# Editing a nanobody against a bacterial DUF1330 protein

The target was a bacterial DUF1330 domain-containing protein.

Target sequence: MAHIDPEREAWEAFKSLPRDQPIHMLNLIRLKPKAEYPEGHPDHGKDLTGLDAYRAYGRTTAPIFKRLGGRQVWAGKPQVMVTGPQSEAWDLAFIAEYPNADAFIAMVRDPEYRELVQHRTAGVADSRLLRLSPLEPGEGFGE

Starting nanobody, numbered sequentially along the chain: QVQLQESGGGLVQPGGSLRLSCAASGTDSSIGIMGWYRQAPGKERELVASITSYGDTYYAESVEGRFTISRDNVKNTLYLQMNSLKPEDTAMYYCRDHFDDSWGQGTQVTVSS

The predicted pose of the binder on its target:
């Protein structure tokens, strides 16, 4: 089953956690081989891949993201699942930092963002979005 | 930066087959979403087929059922098996690595009797 958008119960859990602390949002993205825009969208029918659509999402939402204090703090190019189901596949991996959970909530509720998120919907086949509390590097679980 | 080298093009009669290859090389290269594009004389470059790193595929309607895209992630190589070739398939074929936005130099496919 594909996971594109926040699920109702998970979204309520997200909102119930502390809202005045920095958060990291870990993203794993599986892209469609061809972007799927609905009829009526300007990009419907264009020769765009899922990555082309995801880049449009990133480019067009960047001003909103930055205005709310967001920044990308880590990125990786997925290569191979060393442990896990081989059917689980990821094309992009990154962590976005927000100054607090309210900043993330404000972004996803922004009317302009809600229009632009159609690019993400067009390009994403599956995803994971995990809220993390930032830790200092080197504070491992064995120390 | 990924470097792409296409091969396998040539002259073939209608109904024939060709297999295109695209070898990817470069420091820390890994094949993300890859695609085959083609450009016929006087026409816009068009997406023919694409494939994700785990094998999800797309085909243009004009080639569906005749072409098969595949990839070997160990060899960092993309393939396009072209069967039942038609004169309208005549074009320069390009390999693209969408992650690095890299293009190969192209390989000519000519279908004529």
């Amino acid at each position: 089953m594909a996971h594109i958008d926040p699920e109702r119960e998970a979204w309520e859990a997200f909102k119930s956690l502390p809202r005045d602390q920095p958060i990291h949002m870990l993203n794993l993205i599986r892209l469609k081989p061809k972007a799927e825009y609905p009829e009526g969208h300007p990009d419907h029918g264009k020769d765009l891949t899922g990555l082309d659509a995801y880049r449009a999402y990133g480019r067009t939402t960047a001003p909103i993201f930055k205005r709310l204090g967001g920044r990308q703090v880590w990125a990786g190019k997925p290569q191979v699942m060393v442990t896990g189901p081989q059917s689980e596949a990821w094309d992009l991996a990154f962590i976005a930092e927000y100054p607090n959970a309210d900043a993330f909530i404000a972004m996803v509720r922004d009317p302009e963002y809600r229009e632009l998120v159609q690019h993400r919907t067009a390009g994403v086949a599956d995803s994971r979005l995990l809220r993390l509390s930032p830790l200092e590097p080197g504070e491992g679980f064995g120390e | 930066q990924v470097q792409l080298q296409e091969s396998g093009g040539g002259l073939v009669q209608p109904g024939g087959s060709l297999r295109l290859s695209c070898a990817a090389s470069g420091t820390d290269s890994s094949i993300g979403i890859m695609g085959w594009y083609r450009q016929a004389p006087g026409k816009e470059r068009e997406l023919v087929a694409s494939i994700t790193s785990y094998g999800d595929t797309y085909y243009a309607e004009s080639v569906e059922g005749r072409f098969t895209i595949s990839r070997d992630n160990v060899k960092n190589t993309l393939y396009l098996q072209m069967n039942s070739l038609k004169p309208e398939d005549t074009a320069m074929y390009y390999c693209r690595d969408h992650f690095d936005d890299s293009w190969g130099q192209g390989t000519q496919v000519t279908v004529s009797s």

All structures and binding effects described here were computed, and none was measured.

## 1. S53D

We began in the nanobody's CDR2, where Ser53 hydrogen-bonded to the target's Asp91. With aspartate there, predicted binding was reduced, and no reliable pose emerged. Two neighboring negative charges probably repelled each other. The starting design remained the current lead.

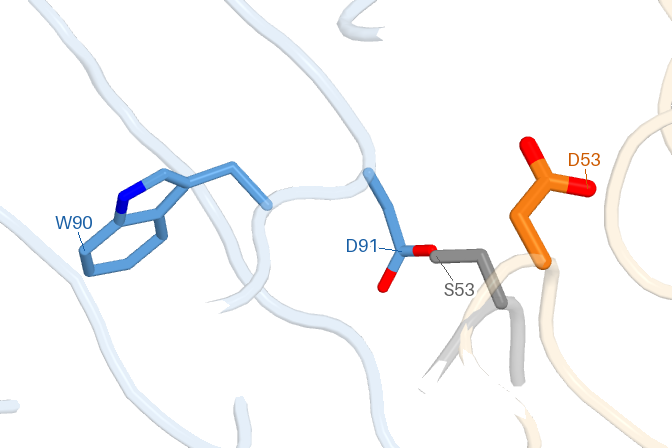
S53D near the target's Trp90 and Asp91, with the old side chain gray, the new one orange and target residues blue. These views use one predicted model apiece and draw its polar contacts as dashes; only those that persist from model to model count as bonds in the text.

## 2. F99Y + D101R

In CDR3, Phe99 rested against the target's Lys77 and Leu92 and made a backbone hydrogen bond with its Arg55, which Asp101 only grazed. Predicted binding was essentially unchanged, so neither edit was kept. Tyr99 repeated the phenylalanine's contacts, while Arg101 lay against Arg55, perhaps offsetting added packing with charge repulsion.

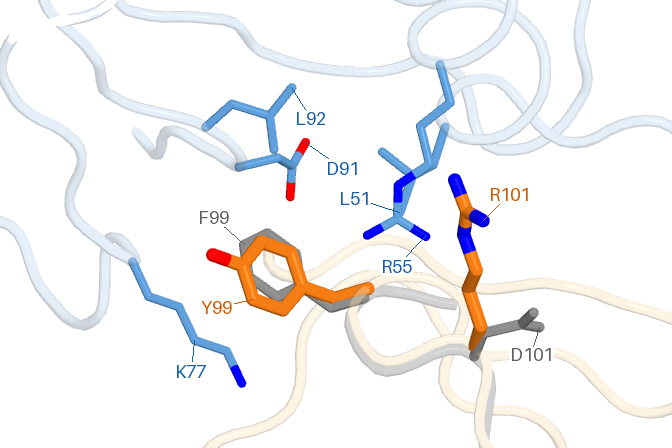
F99Y + D101R with the target's Arg55, Lys77 and Leu92.

## 3. H98Q

His98, also in CDR3, touched the target's Thr49 and Leu51, hydrogen-bonded to Thr49 and made a backbone hydrogen bond with Arg55. The glutamine variant outperformed in silico and became the current lead. Gln98 kept both bonds but lost the Leu51 contact, and the binder's Ser53 gained a backbone hydrogen bond with the target's Asp91. A flexible amide may have let the loops settle more comfortably.

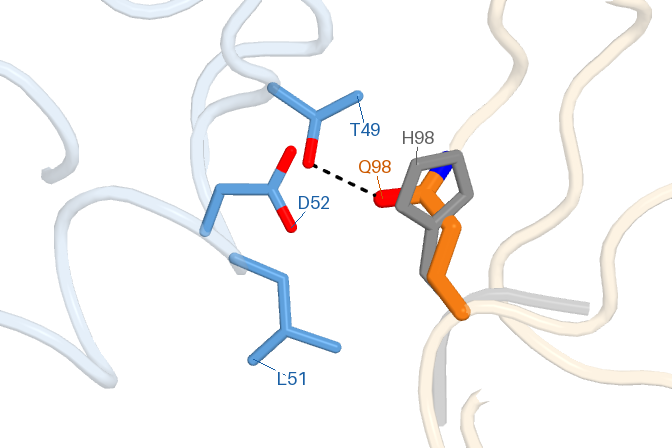
H98Q beside the target's Thr49, Leu51 and Asp52.

## 4. S50Y

Ser50 of CDR2 sat against the target's Pro33 and hydrogen-bonded to its backbone. Computed binding went down sharply with tyrosine, and the edit was dropped. The variant could not be placed with confidence, suggesting that a large ring did not fit where the small hydroxyl had.

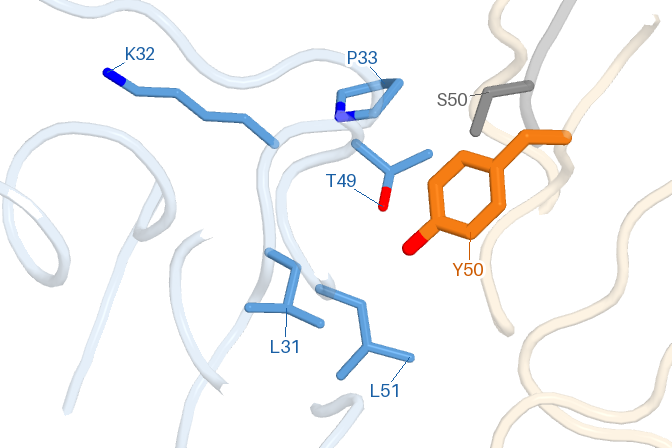
S50Y near the target's Lys32, Pro33 and Thr49.

## 5. Y54F

Next came Tyr54 in CDR2, which leaned on the target's Ala89 and Trp90. Removing its hydroxyl weakened the modelled interaction, so tyrosine stayed. Phe54 touched the same two residues, and the contacts alone did not explain the loss.

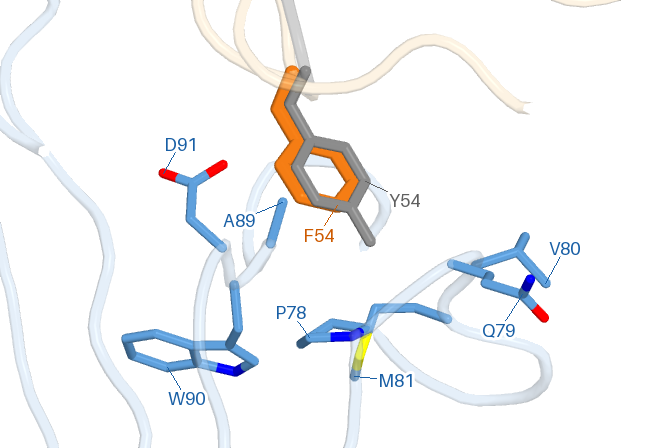
Y54F with the target's Ala89, Trp90 and Asp91.

## 6. I33F + S53A

Ile33 in CDR1 now touched the target's Asp91, with which Ser53 made both side-chain and backbone hydrogen bonds. Together, the edits improved predicted binding, and both entered the current lead.

Phe33 spread across the target's Leu31, Lys32, Pro33, Thr49 and Leu51, while Ala53 kept the backbone bond. The binder's Tyr54 also reached the target's Arg30 and Gln98 regained Leu51, although Ser50 lost its packing against Pro33. An aromatic ring plausibly suited this largely nonpolar patch, but neither edit was tested alone.

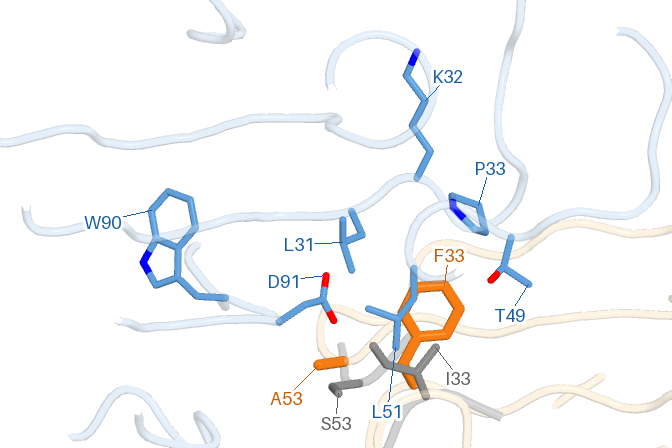
I33F + S53A among the target's Leu31, Pro33, Thr49, Leu51 and Asp91.

## 7. D56R

Asp56 in CDR2 had started out in a salt bridge with the target's Arg30, but by now touched only Pro33. Reversing its charge was expected to enhance affinity, and arginine was carried forward.

Arg56 likewise touched only Pro33. The new contacts were next door: Ala53 packed against the target's Asp91, and Tyr54 against Leu31 and Asp91. The benefit may therefore have come from how the loop was seated.

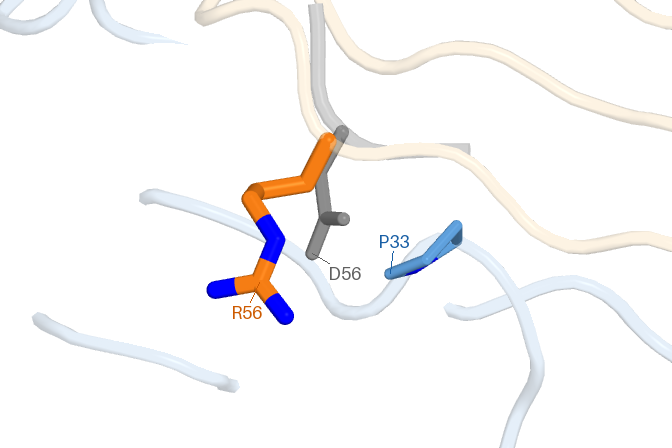
D56R beside the target's Pro33.

## 8. D101E

We return to Asp101 of CDR3, which had only a glancing contact with the target's Arg55. Lengthening it to glutamate greatly reduced predicted binding, and the current lead stood.

Glu101 did pack against Arg55 and form a salt bridge. However, the binder's Tyr54 lost the target's Leu31 and Ser87, and Gln98 lost its hydrogen bond to Thr49. Making the new ion pair may have pulled the binder away from more valuable contacts.

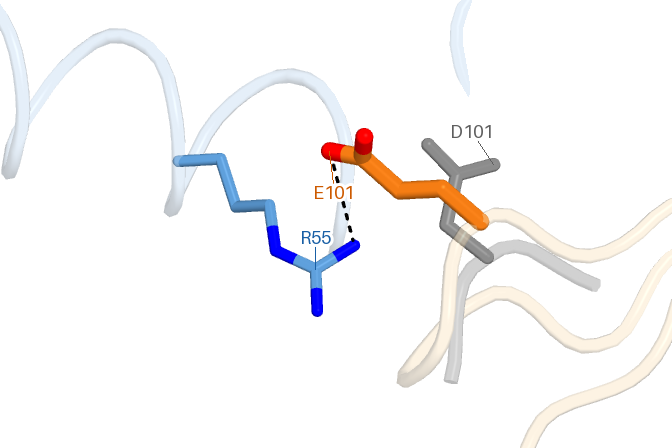
D101E beside the target's Arg55.

## 9. F33R + Y58V

Phe33 covered the target's Leu31, Pro33, Thr49 and Leu51, while Tyr58 in CDR2 lay against Pro33 and Lys34. This variant underperformed badly in silico, gave no dependable pose and was set aside. Putting a charge on a nonpolar patch could have been responsible, as could exchanging a broad ring for a short valine.

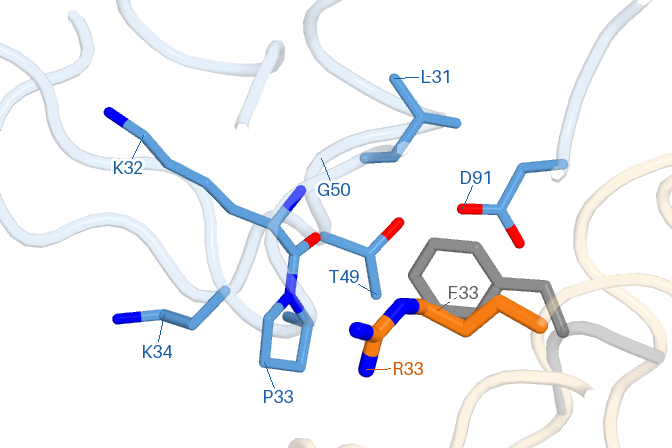
F33R, with the variant laid onto the earlier design's pose, near the target's Leu31, Pro33 and Thr49.

## 10. F33W + Y54F

Phe33 still occupied that patch. Tyr54 by now touched the target's Arg30, Leu31, Ser87, Ala89 and Asp91, and hydrogen-bonded to the Leu31 backbone. With both edits, the modelled interaction got much weaker, and neither was retained.

No trustworthy pose was found. Phenylalanine could not supply the tyrosine's hydrogen bond and had already lowered predicted binding alone. Tryptophan may also have been too bulky, though its share was uncertain.

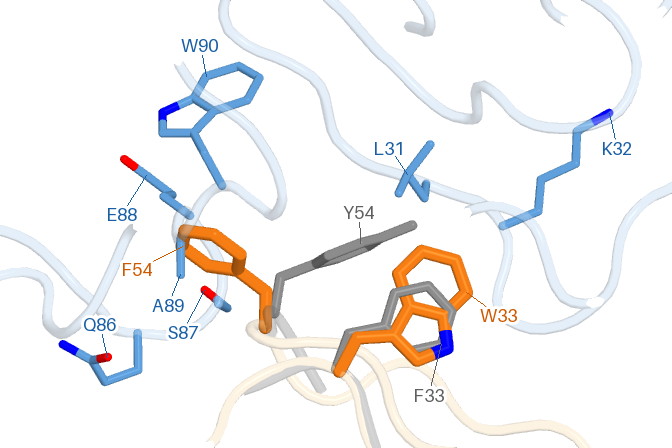
F33W + Y54F, laid onto the earlier design's pose, near the target's Leu31, Ser87 and Ala89.

## 11. S30T + D100E

Ser30 in CDR1 made a backbone hydrogen bond with the target's Lys77, and both touched and hydrogen-bonded to Gln79. Asp100 in CDR3 formed a salt bridge with the same lysine. Computed binding went up, making this variant the current lead.

Thr30 kept the backbone bond and the Gln79 packing but lost the hydrogen bond to Gln79. Glu100 preserved the salt bridge. An extra methyl or a longer reach may have refined the fit, but the contacts showed no clear cause.

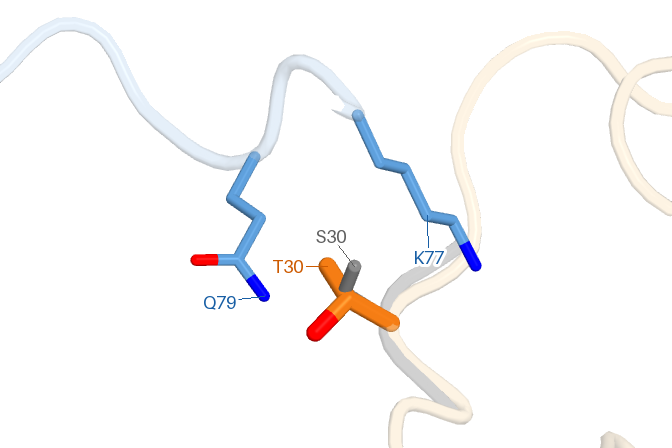
S30T near the target's Lys77 and Gln79.

## 12. F33Y + R56Y

Here Phe33, on its nonpolar patch, and Arg56, against the target's Pro33, both became tyrosine. Predicted binding was strongly reduced, and the pair was discarded.

Tyr33 kept the packing and added hydrogen bonds to the target backbone at Lys32, Pro33 and Gly50, while Tyr56 still touched Pro33. Yet the binder's Asp28 lost its backbone bond with Lys77, Thr30 lost Gln79, and Ala53 lost its packing on Asp91. Either edit might have shifted the binder at a cost greater than the new bonds repaid.

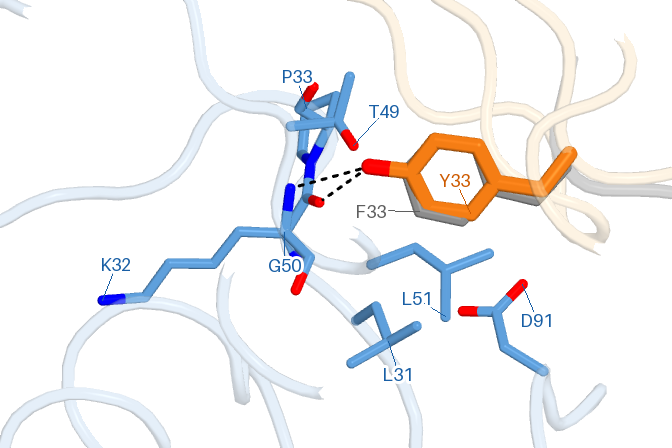
F33Y among the target's Leu31, Lys32, Pro33, Gly50 and Leu51.

## 13. T30S + R56D

These edits restored two starting residues. Thr30 had contacted the target's Lys77 and Gln79, and Arg56 its Pro33. The reversal was expected to reduce affinity, so the current lead was kept.

Ser30 held the Lys77 backbone bond but not Gln79, and Asp56 still touched Pro33. Three other binder contacts disappeared: Asp28 with Lys77, framework Leu47 with Thr49, and Ala53's packing on Asp91. This agreed with the earlier preference for Arg56, without isolating Thr30's contribution.

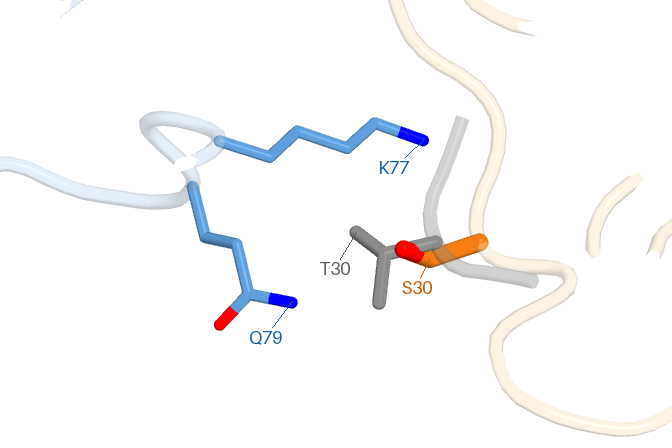
T30S beside the target's Lys77 and Gln79.

## 14. Y58L

This time Tyr58, lying against the target's Pro33 and Lys34, was changed alone. Computed binding fell steeply with leucine, no convincing pose remained, and tyrosine was retained. Flat aromatic rings often stack well on proline and along lysine side chains. Neither leucine nor the earlier valine offered such a surface, which may explain their results.

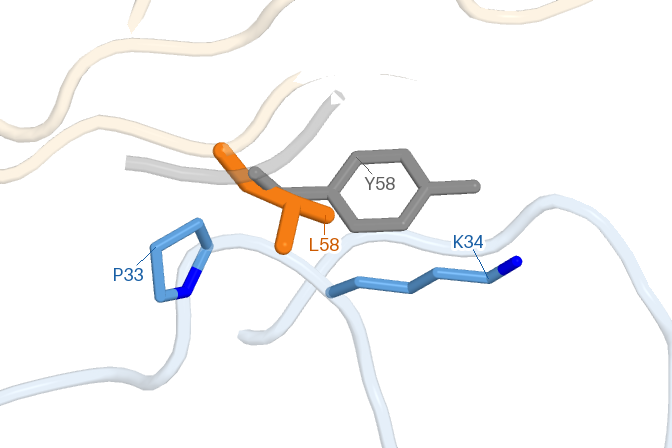
Y58L with the target's Pro33 and Lys34.

## 15. Y54H

Tyr54 spanned the target's Arg30, Leu31, Ser87, Ala89 and Asp91, with its hydroxyl bonded to the Leu31 backbone. The histidine variant underperformed by a wide margin in silico and was not adopted.

His54 packed only against Ala89 and hydrogen-bonded to the Trp90 backbone instead. The binder's Asp28, Thr30 and Leu47 also lost contacts with Lys77, Gln79 and Thr49, respectively. Taken with the phenylalanine results, this suggested that the site needed both tyrosine's reach and its hydroxyl.

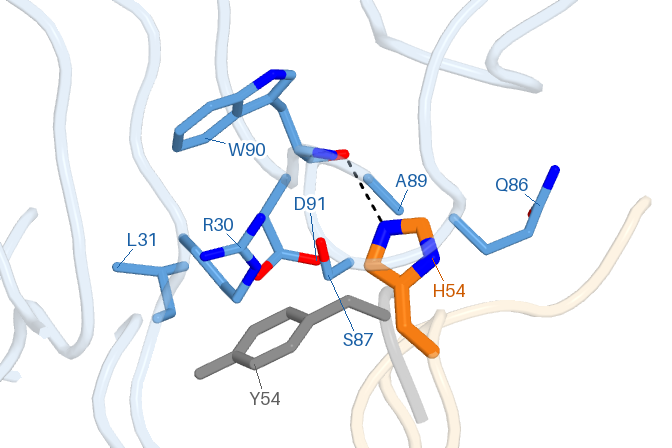
Y54H with the target's Leu31, Ser87, Ala89 and Trp90.

## 16. S50N + D101L

Ser50 hydrogen-bonded to the target's Pro33 backbone, and Asp101 just brushed Arg55. The modelled interaction became far weaker, so both edits were left out. With no reliable pose, the cause stayed uncertain. Asparagine may have crowded position 50, as tyrosine seemed to, but leucine could also have contributed.

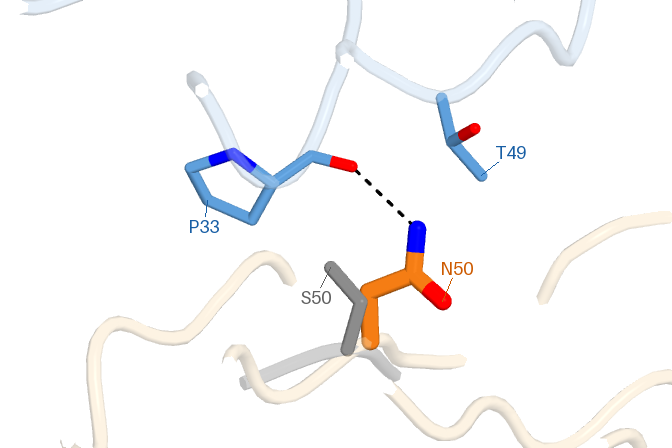
S50N near the target's Pro33 and Thr49.

## What the predictions favored

The best design overall was variant 11, carrying S30T + I33F + S53A + D56R + H98Q + D100E. Its predicted binding was greatly improved over the start, and its interface was modelled with confidence.

Final nanobody: QVQLQESGGGLVQPGGSLRLSCAASGTDSTIGFMGWYRQAPGKERELVASITAYGRTYYAESVEGRFTISRDNVKNTLYLQMNSLKPEDTAMYYCRDQFEDSWGQGTQVTVSS

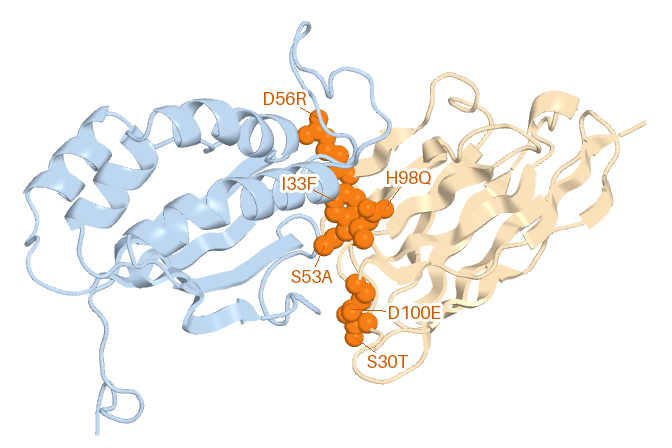
The final complex, with the target pale blue, the binder pale orange and side chains that differ from the start as orange spheres.

The predictions favored three aromatic residues on the binder: Phe33 over the target's Leu31, Pro33, Thr49 and Leu51, Tyr58 against Pro33 and Lys34, and Tyr54 reaching the Leu31 backbone. Between them, they favored a small hydroxyl at position 50, a small uncharged residue at 53 beside the target's Asp91, and arginine over aspartate at 56.

In CDR3, the preferred model used Gln98 to hydrogen-bond to the target's Thr49, an aromatic ring at 99 against Lys77 and Leu92, and salt bridges from Arg96 to Asp52 and Glu100 to Lys77. The binder's Asp28 and Thr30 held the target's Lys77 and Gln79, while framework Leu47 lay against Lys34, Asp47 and Thr49.

The predictions disfavored an acid facing the target's Asp91, extra bulk at binder position 50, and replacing Tyr54 or Tyr58. Every variant that replaced Phe33 also fared poorly, though each carried a second edit. New salt bridges and hydrogen bonds did not improve predicted binding when they came at the expense of established contacts elsewhere.